The starting design was an 80-residue minibinder that laid its first two helices against a RelE/ParE family toxin from a type II toxin-antitoxin system of Brevundimonas. Nothing here was measured at the bench: the structures and all effects on binding are a model's predictions.

Target sequence: MNIVSIKNKAVQALFDGADPAKVKGLAPAVAKKIHQQMSFLEAADTIKKVADSFANWKVHELTPRYPGKWSLTVTGNWRLTFYLDKATGEITDMDYEDYH

Starting binder sequence: SAKLSEKQLMKVNQFMIENFSAPIAREIRRMLKKAQEEGNMPRLIEEIRKKFGHKGDEHVEKLIRMIKKMMEENEEEDED

A model of the two together, with the target as the first chain:
Amino acid sequence: MNIVSIKNKAVQALFDGADPAKVKGLAPAVAKKIHQQMSFLEAADTIKKVADSFANWKVHELTPRYPGKWSLTVTGNWRLTFYLDKATGEITDMDYEDYH
Amino acid sequence: SAKLSEKQLMKVNQFMIENFSAPIAREIRRMLKKAQEEGNMPRLIEEIRKKFGHKGDEHVEKLIRMIKKMMEENEEEDED
Repeated sequence: MNIVSIKNKAVQALFDGADPAKVKGLAPAVAKKIHQQMSFLEAADTIKKVADSFANWKVHELTPRYPGKWSLTVTGNWRLTFYLDKATGEITDMDYEDYH
Repeated sequence: SAKLSEKQLMKVNQFMIENFSAPIAREIRRMLKKAQEEGNMPRLIEEIRKKFGHKGDEHVEKLIRMIKKMMEENEEEDED
């Protein structure tokens, strides 16, 4: 799938090649996890393949409130979220959110 | 040509996550996808070494050995 836009500046820095150990605003383990999640989202053709490969990421769509928005567990209550167009495989508005 | 399986591609991607920057890993994934579609995996190895190979860069050579070994394993399984 193709990551087209990212809302979170720390996540954008990781996407652009920042060292996960040196990303401001993220603990190194968190940054490494987000890097892994972005990489497998990019490598996979469908969100189902990611969900099937990583059960512990609890991949799911945030329906009915946010149709087209997906969530991956990063750590604790924190989520990697994004909108996915299933017809094009395009991922937009990727963010790192606290779901308290 | 020895196409890599999805399981092998996941292992390659995990190695790249651990050893390369996101932009470099992204470019290698695009090259790998193209080589798989065209059935020209030996050319992929040559291009990776040419573009990312540096004297003393052990991660590029480890990646190449990993891919070569996977290609050899796939050829051995294709016996019937």

Along the binder's first helix, Glu6 formed a salt bridge with the target's Lys49, and Met10 rested on Phe40, Ser53 and Phe54. Binder Asn13 also touched Phe40, Gln14 hydrogen-bonded to the target's Gln36, and Ile17 lay across its His35, Gln36, Ser39 and Phe40.

From the second helix, Pro23 met a target loop at Asp16 and Gly17. Binder Arg26 and Arg29 both made salt bridges with the target's Glu42, the former also hydrogen-bonding to the backbone of Phe15 and the latter leaning on Ala43.

The first variant changed the binder's isoleucine 17 to leucine and was predicted to boost binding. Leucine kept the target's His35 and Gln36 but left Ser39 and Phe40. Meanwhile, binder Asn13 gained a hydrogen bond to Ser39 and a contact with Ala43, and Gln14 lost its bond to Gln36. Moving the side chain's branch away from the backbone may have let the helix settle more comfortably. Leu17 was carried forward.

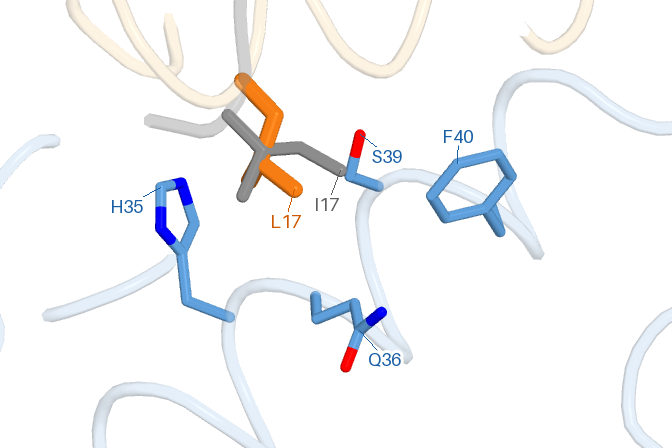
Isoleucine 17 (gray) to leucine (orange), with the target's His35, Gln36, Ser39 and Phe40 in blue. Throughout, dashed lines are the polar contacts of just the one model drawn; the discussion ignores those that don't recur across predictions.

Changing glutamate 6 to threonine diminished predicted binding relative to the best design so far. Threonine still touched the target's Lys49 but, being neutral, could not form the salt bridge, a likely source of the loss. Binder Met10 also shifted from the target's Ser53 to Ala44. The substitution was set aside.

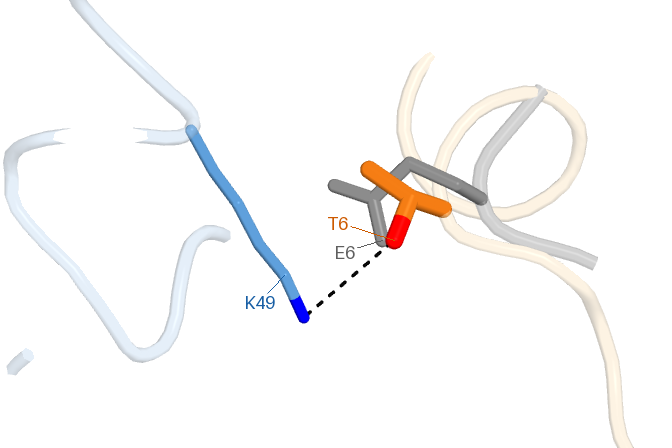
Glutamate 6 to threonine, beside the target's Lys49.

Alanine 25 to isoleucine, in the second helix, was predicted to diminish binding sharply. Alanine had made no lasting contact, and isoleucine only grazed the target's His35 and Ser39, while binder Arg29 lost its salt bridge to Glu42. The added bulk may have disturbed that arginine, one helical turn away, and alanine stayed.

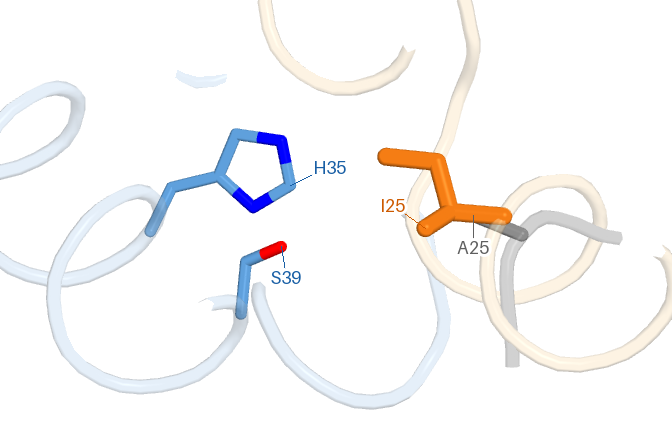
Alanine 25 to isoleucine, near the target's His35 and Ser39.

The next variant combined glutamate 6 to tyrosine, asparagine 13 to aspartate and arginine 29 to histidine, and predicted binding was greatly diminished. The model could not place this binder reliably, so its contacts are unknown. The substitutions removed charged partners of the target's Lys49 and Glu42 and put an acid near Ser39 and Phe40. Any of these could have hurt, and none was kept.

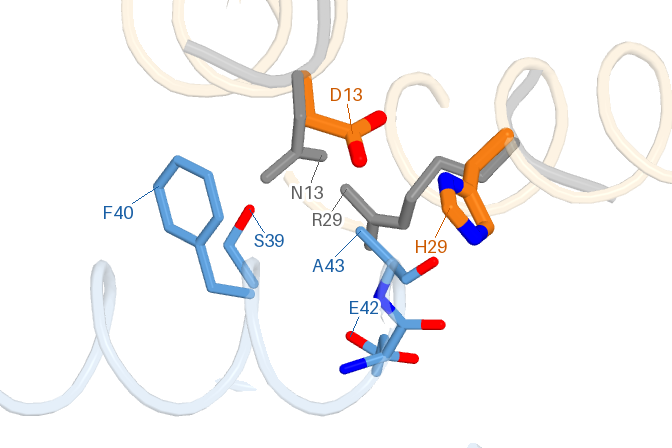
Arginine 29 to histidine and asparagine 13 to aspartate, overlaid on the earlier pose with the target's Ser39, Phe40, Glu42 and Ala43.

With proline 23 to lysine, the model again predicted much diminished binding. Proline had sat against the target's Asp16 and Gly17. Lysine stayed on Asp16 and hydrogen-bonded to its backbone, but lost Gly17 and formed no salt bridge, despite the opposite charges. A compact, rigid ring may suit this loop better than a long, flexible chain, and proline remained.

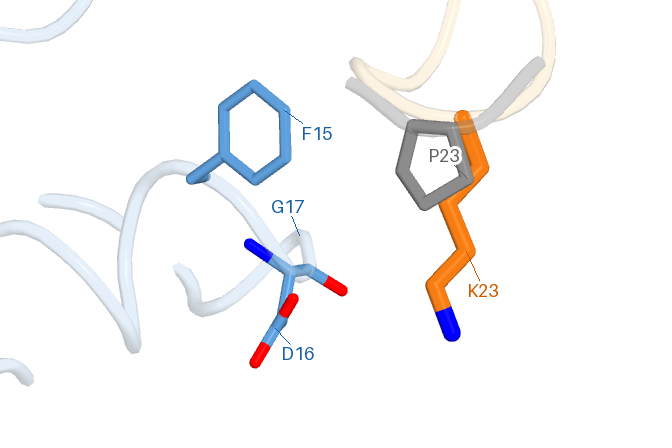
Proline 23 to lysine, with the target's Phe15, Asp16 and Gly17.

Arginine 29 to isoleucine was predicted to diminish binding severely and was rejected. In the best design so far, this arginine paired with the target's Glu42, hydrogen-bonded to Ser39 and lay against Ala43. A hydrocarbon side chain can supply neither polar interaction, which may be why no dependable arrangement of the complex emerged.

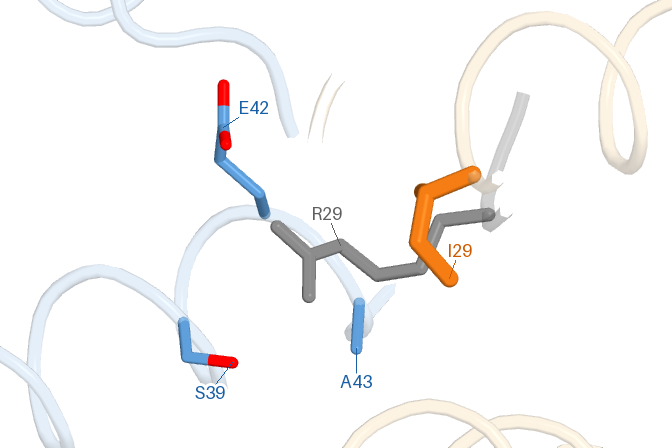
Arginine 29 to isoleucine, facing the target's Ser39, Glu42 and Ala43.

A charge reversal, glutamate 6 to lysine, strongly diminished computed binding. The new lysine still touched the target's Lys49, but a salt bridge had given way to neighbouring positive charges. Repulsion would explain why this cost more than neutral threonine had. The variant was dropped.

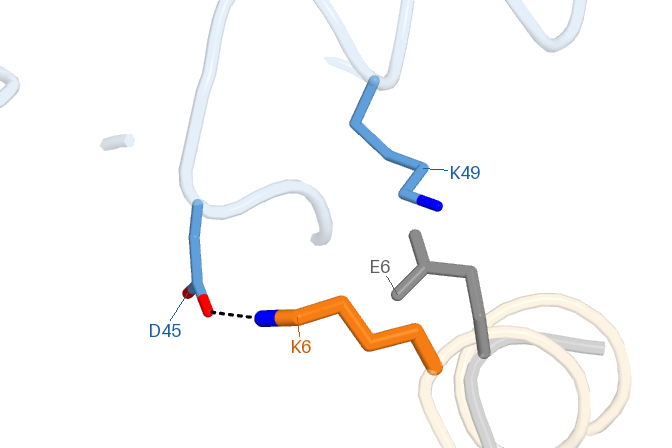
Glutamate 6 to lysine, with the target's Asp45 and Lys49.

Changing arginine 29 to asparagine was also predicted to diminish binding by a wide margin, and arginine was retained. The binder's position on the target became uncertain. Asparagine can make hydrogen bonds, but it is short and uncharged, suggesting that polarity alone could not replace arginine's reach toward the target's Glu42 and Ser39.

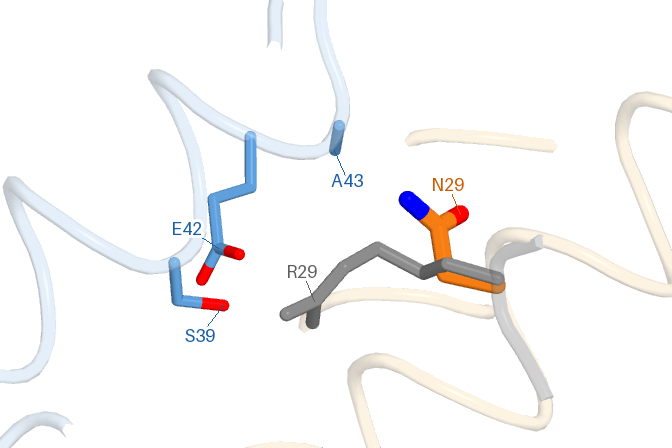
Arginine 29 to asparagine, superimposed on the earlier pose beside the target's Ser39, Glu42 and Ala43.

Alanine 22 to arginine, proline 23 to methionine and arginine 26 to phenylalanine came together and heavily diminished predicted binding. No trustworthy placement was found. Phenylalanine could not reproduce Arg26's salt bridge to the target's Glu42 or its hydrogen bond to the Phe15 backbone, and the other substitutions put long side chains where small ones had met the loop around Gly17. Their effects could not be separated, and all were discarded.

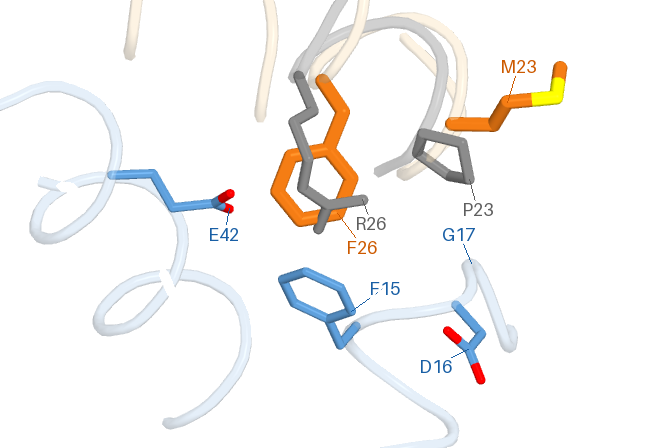
Arginine 26 to phenylalanine and proline 23 to methionine, laid over the earlier pose with the target's Phe15, Asp16, Gly17 and Glu42.

Glutamate 6 to threonine, methionine 10 to phenylalanine and histidine 59 to alanine together were predicted to boost binding. Phe10 kept methionine's contacts with the target's Phe40, Ser53 and Phe54 and extended to Ala43, Ala44 and Lys49. Thr6 made a hydrogen bond to Lys49 in place of the salt bridge, and binder Gln14 came to rest on Phe40. Position 59, in the fourth helix, had no stable contact before or after.

Since threonine alone had been unfavorable, a plausible reading is that the aromatic ring filled this largely hydrophobic patch more completely, though no variant tested that substitution by itself. All three joined Leu17 in the best design so far.

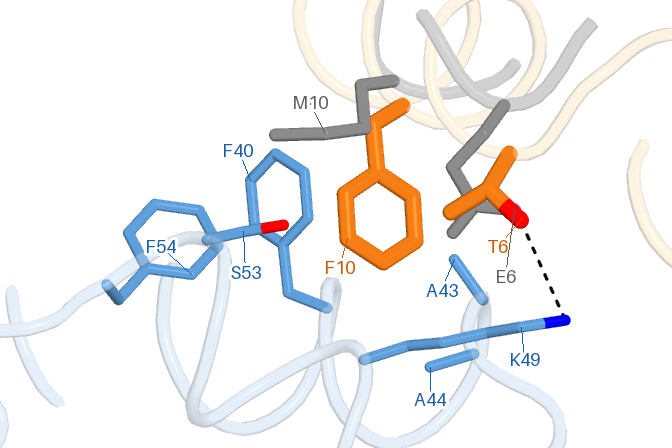
Methionine 10 to phenylalanine and glutamate 6 to threonine, among the target's Phe40, Ala43, Ala44, Lys49, Ser53 and Phe54.

Alanine 35 to arginine left predicted binding essentially unchanged. Neither side chain at this second-helix position engaged the target consistently, so the extra length and charge probably had little to act on. The substitution was not adopted.

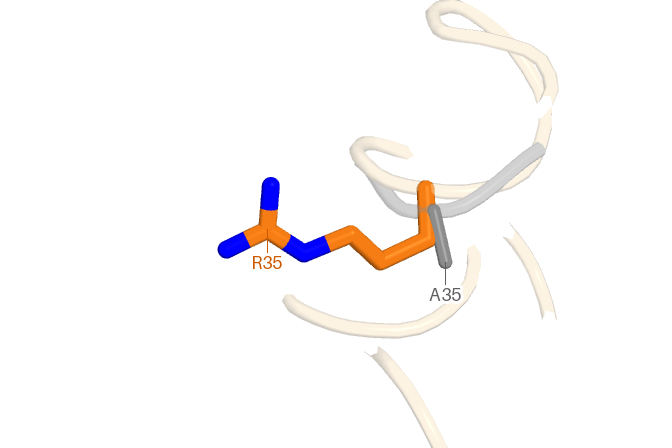
Alanine 35 to arginine, with no target residue near enough to show.

Asparagine 13 to valine, the model predicted, would diminish binding substantially. Valine touched the target's Ser39 and Phe40 but lost Ala43 and the hydrogen bond to Ser39. The second helix changed too, with Arg26 losing its salt bridge to the target's Glu42 and Pro23 leaving Asp16. Asparagine, which was kept, may help hold both helices in register through its polar tip.

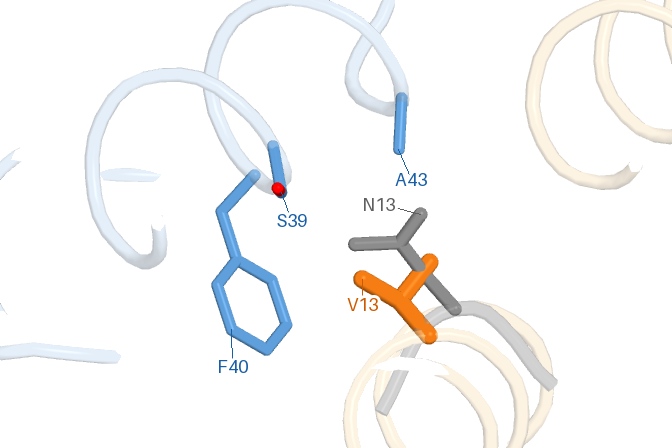
Asparagine 13 to valine, against the target's Ser39, Phe40 and Ala43.

Arginine 29 to isoleucine was then tried in the design carrying Phe10, where it steeply diminished predicted binding. This time the contacts could be read: isoleucine retained the target's Ala43 but gave up Glu42 and Ser39. A new hydrogen bond from binder Lys33 to the Glu42 backbone apparently did not compensate, and arginine stayed.

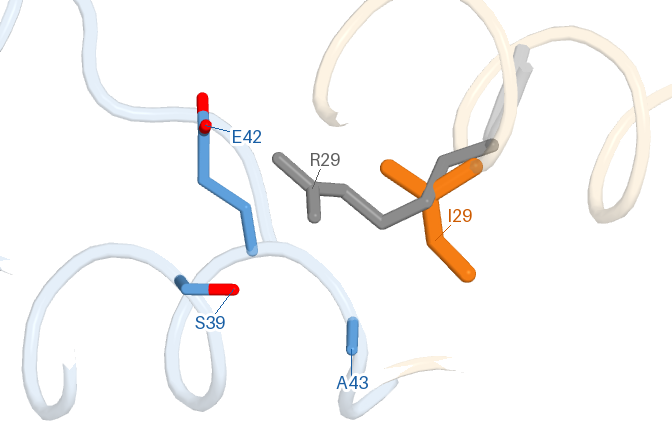
Arginine 29 to isoleucine, shown with the target's Ser39, Glu42 and Ala43.

Alanine 22 to proline was predicted to diminish binding. Alanine had only brushed the target's Leu14, Phe15, Gly17 and His35, whereas proline pressed against Gly17 and His35. However, its binder neighbour Pro23 came away from Asp16 and Gly17. The new packing seems to have displaced something more useful, and the variant went no further.

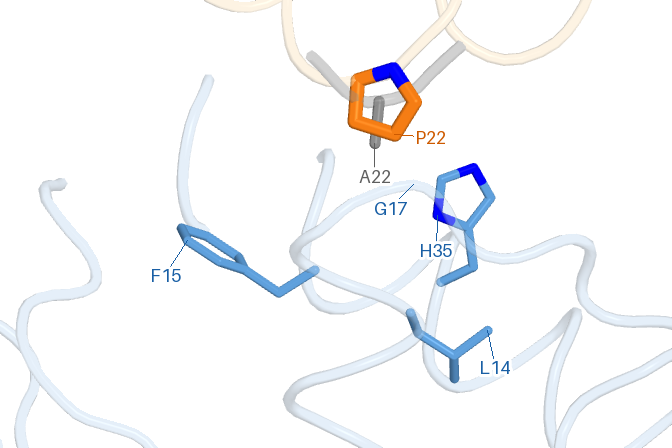
Alanine 22 to proline, near the target's Leu14, Phe15, Gly17 and His35.

Combining alanine 22 to proline, proline 23 to lysine and arginine 29 to isoleucine greatly diminished modelled binding. Pro22 again met the target's Gly17 and His35, Lys23 merely skimmed Asp16 and Gly17, and Ile29 held only Ala43. Each substitution had been unfavorable alone, and the combination offered no rescue, so it was not kept.

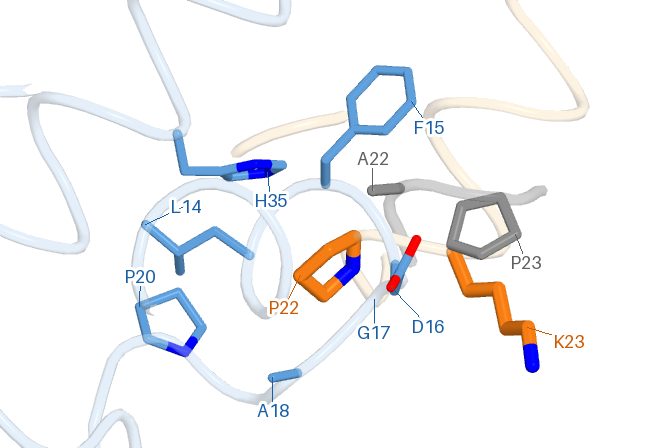
Alanine 22 to proline and proline 23 to lysine, with target residues including Phe15, Asp16, Gly17 and His35.

Changing phenylalanine 10 to threonine was predicted to diminish binding drastically. The ring had spanned the target's Phe40, Ala43, Ala44, Lys49, Ser53 and Phe54, but threonine reached only Phe40. Packing loosened elsewhere too: binder Thr6, Gln14 and Arg29 no longer rested against the target's Lys49, Phe40 and Glu42, respectively. A small, polar side chain probably left too much of the hydrophobic patch uncovered, and phenylalanine stayed.

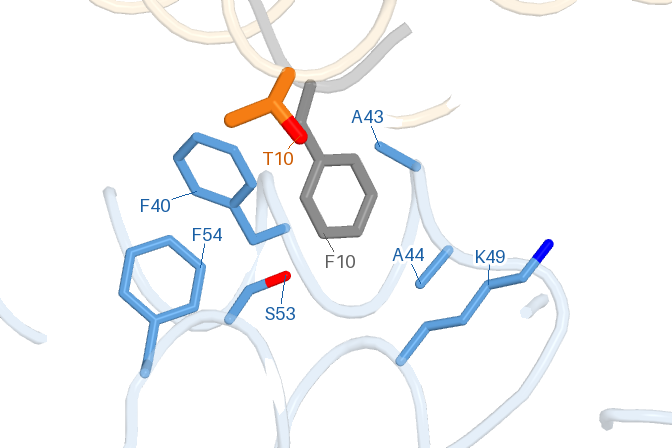
Phenylalanine 10 to threonine, with the target's Phe40, Ala43, Ala44, Lys49, Ser53 and Phe54.

The best design overall carried glutamate 6 to threonine, methionine 10 to phenylalanine, isoleucine 17 to leucine and histidine 59 to alanine. Together these were predicted to boost binding over the starting design, and the interface was modelled with confidence.

Final binder sequence: SAKLSTKQLFKVNQFMLENFSAPIAREIRRMLKKAQEEGNMPRLIEEIRKKFGHKGDEAVEKLIRMIKKMMEENEEEDED

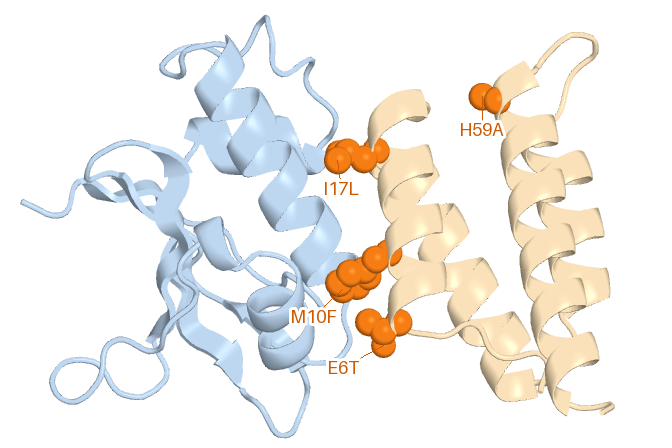
The whole final complex, with the target in pale blue, the binder in pale orange and the side chains that differ from the start as orange spheres.

For this target, the predictions favor a large hydrophobic side chain at binder position 10, with phenylalanine covering the patch around the target's Phe40 and Phe54. They also favor leucine at 17 against His35 and Gln36, and asparagine at 13 to hydrogen-bond with Ser39. Position 6 did best as a partner for the target's Lys49, either as glutamate or, alongside Phe10, as threonine.

On the second helix, the predictions favor a long, positive arginine at 29 for the target's Glu42 and Ser39, and a compact proline at 23 against Asp16 and Gly17. Binder Arg26 also engaged Glu42 and looks worth preserving, although it was never changed alone. The choices to avoid are a positive charge facing Lys49, a small polar residue at 10, valine at 13, short neutral residues at 29, and extra bulk at 22 or 25 that may unsettle neighbouring contacts.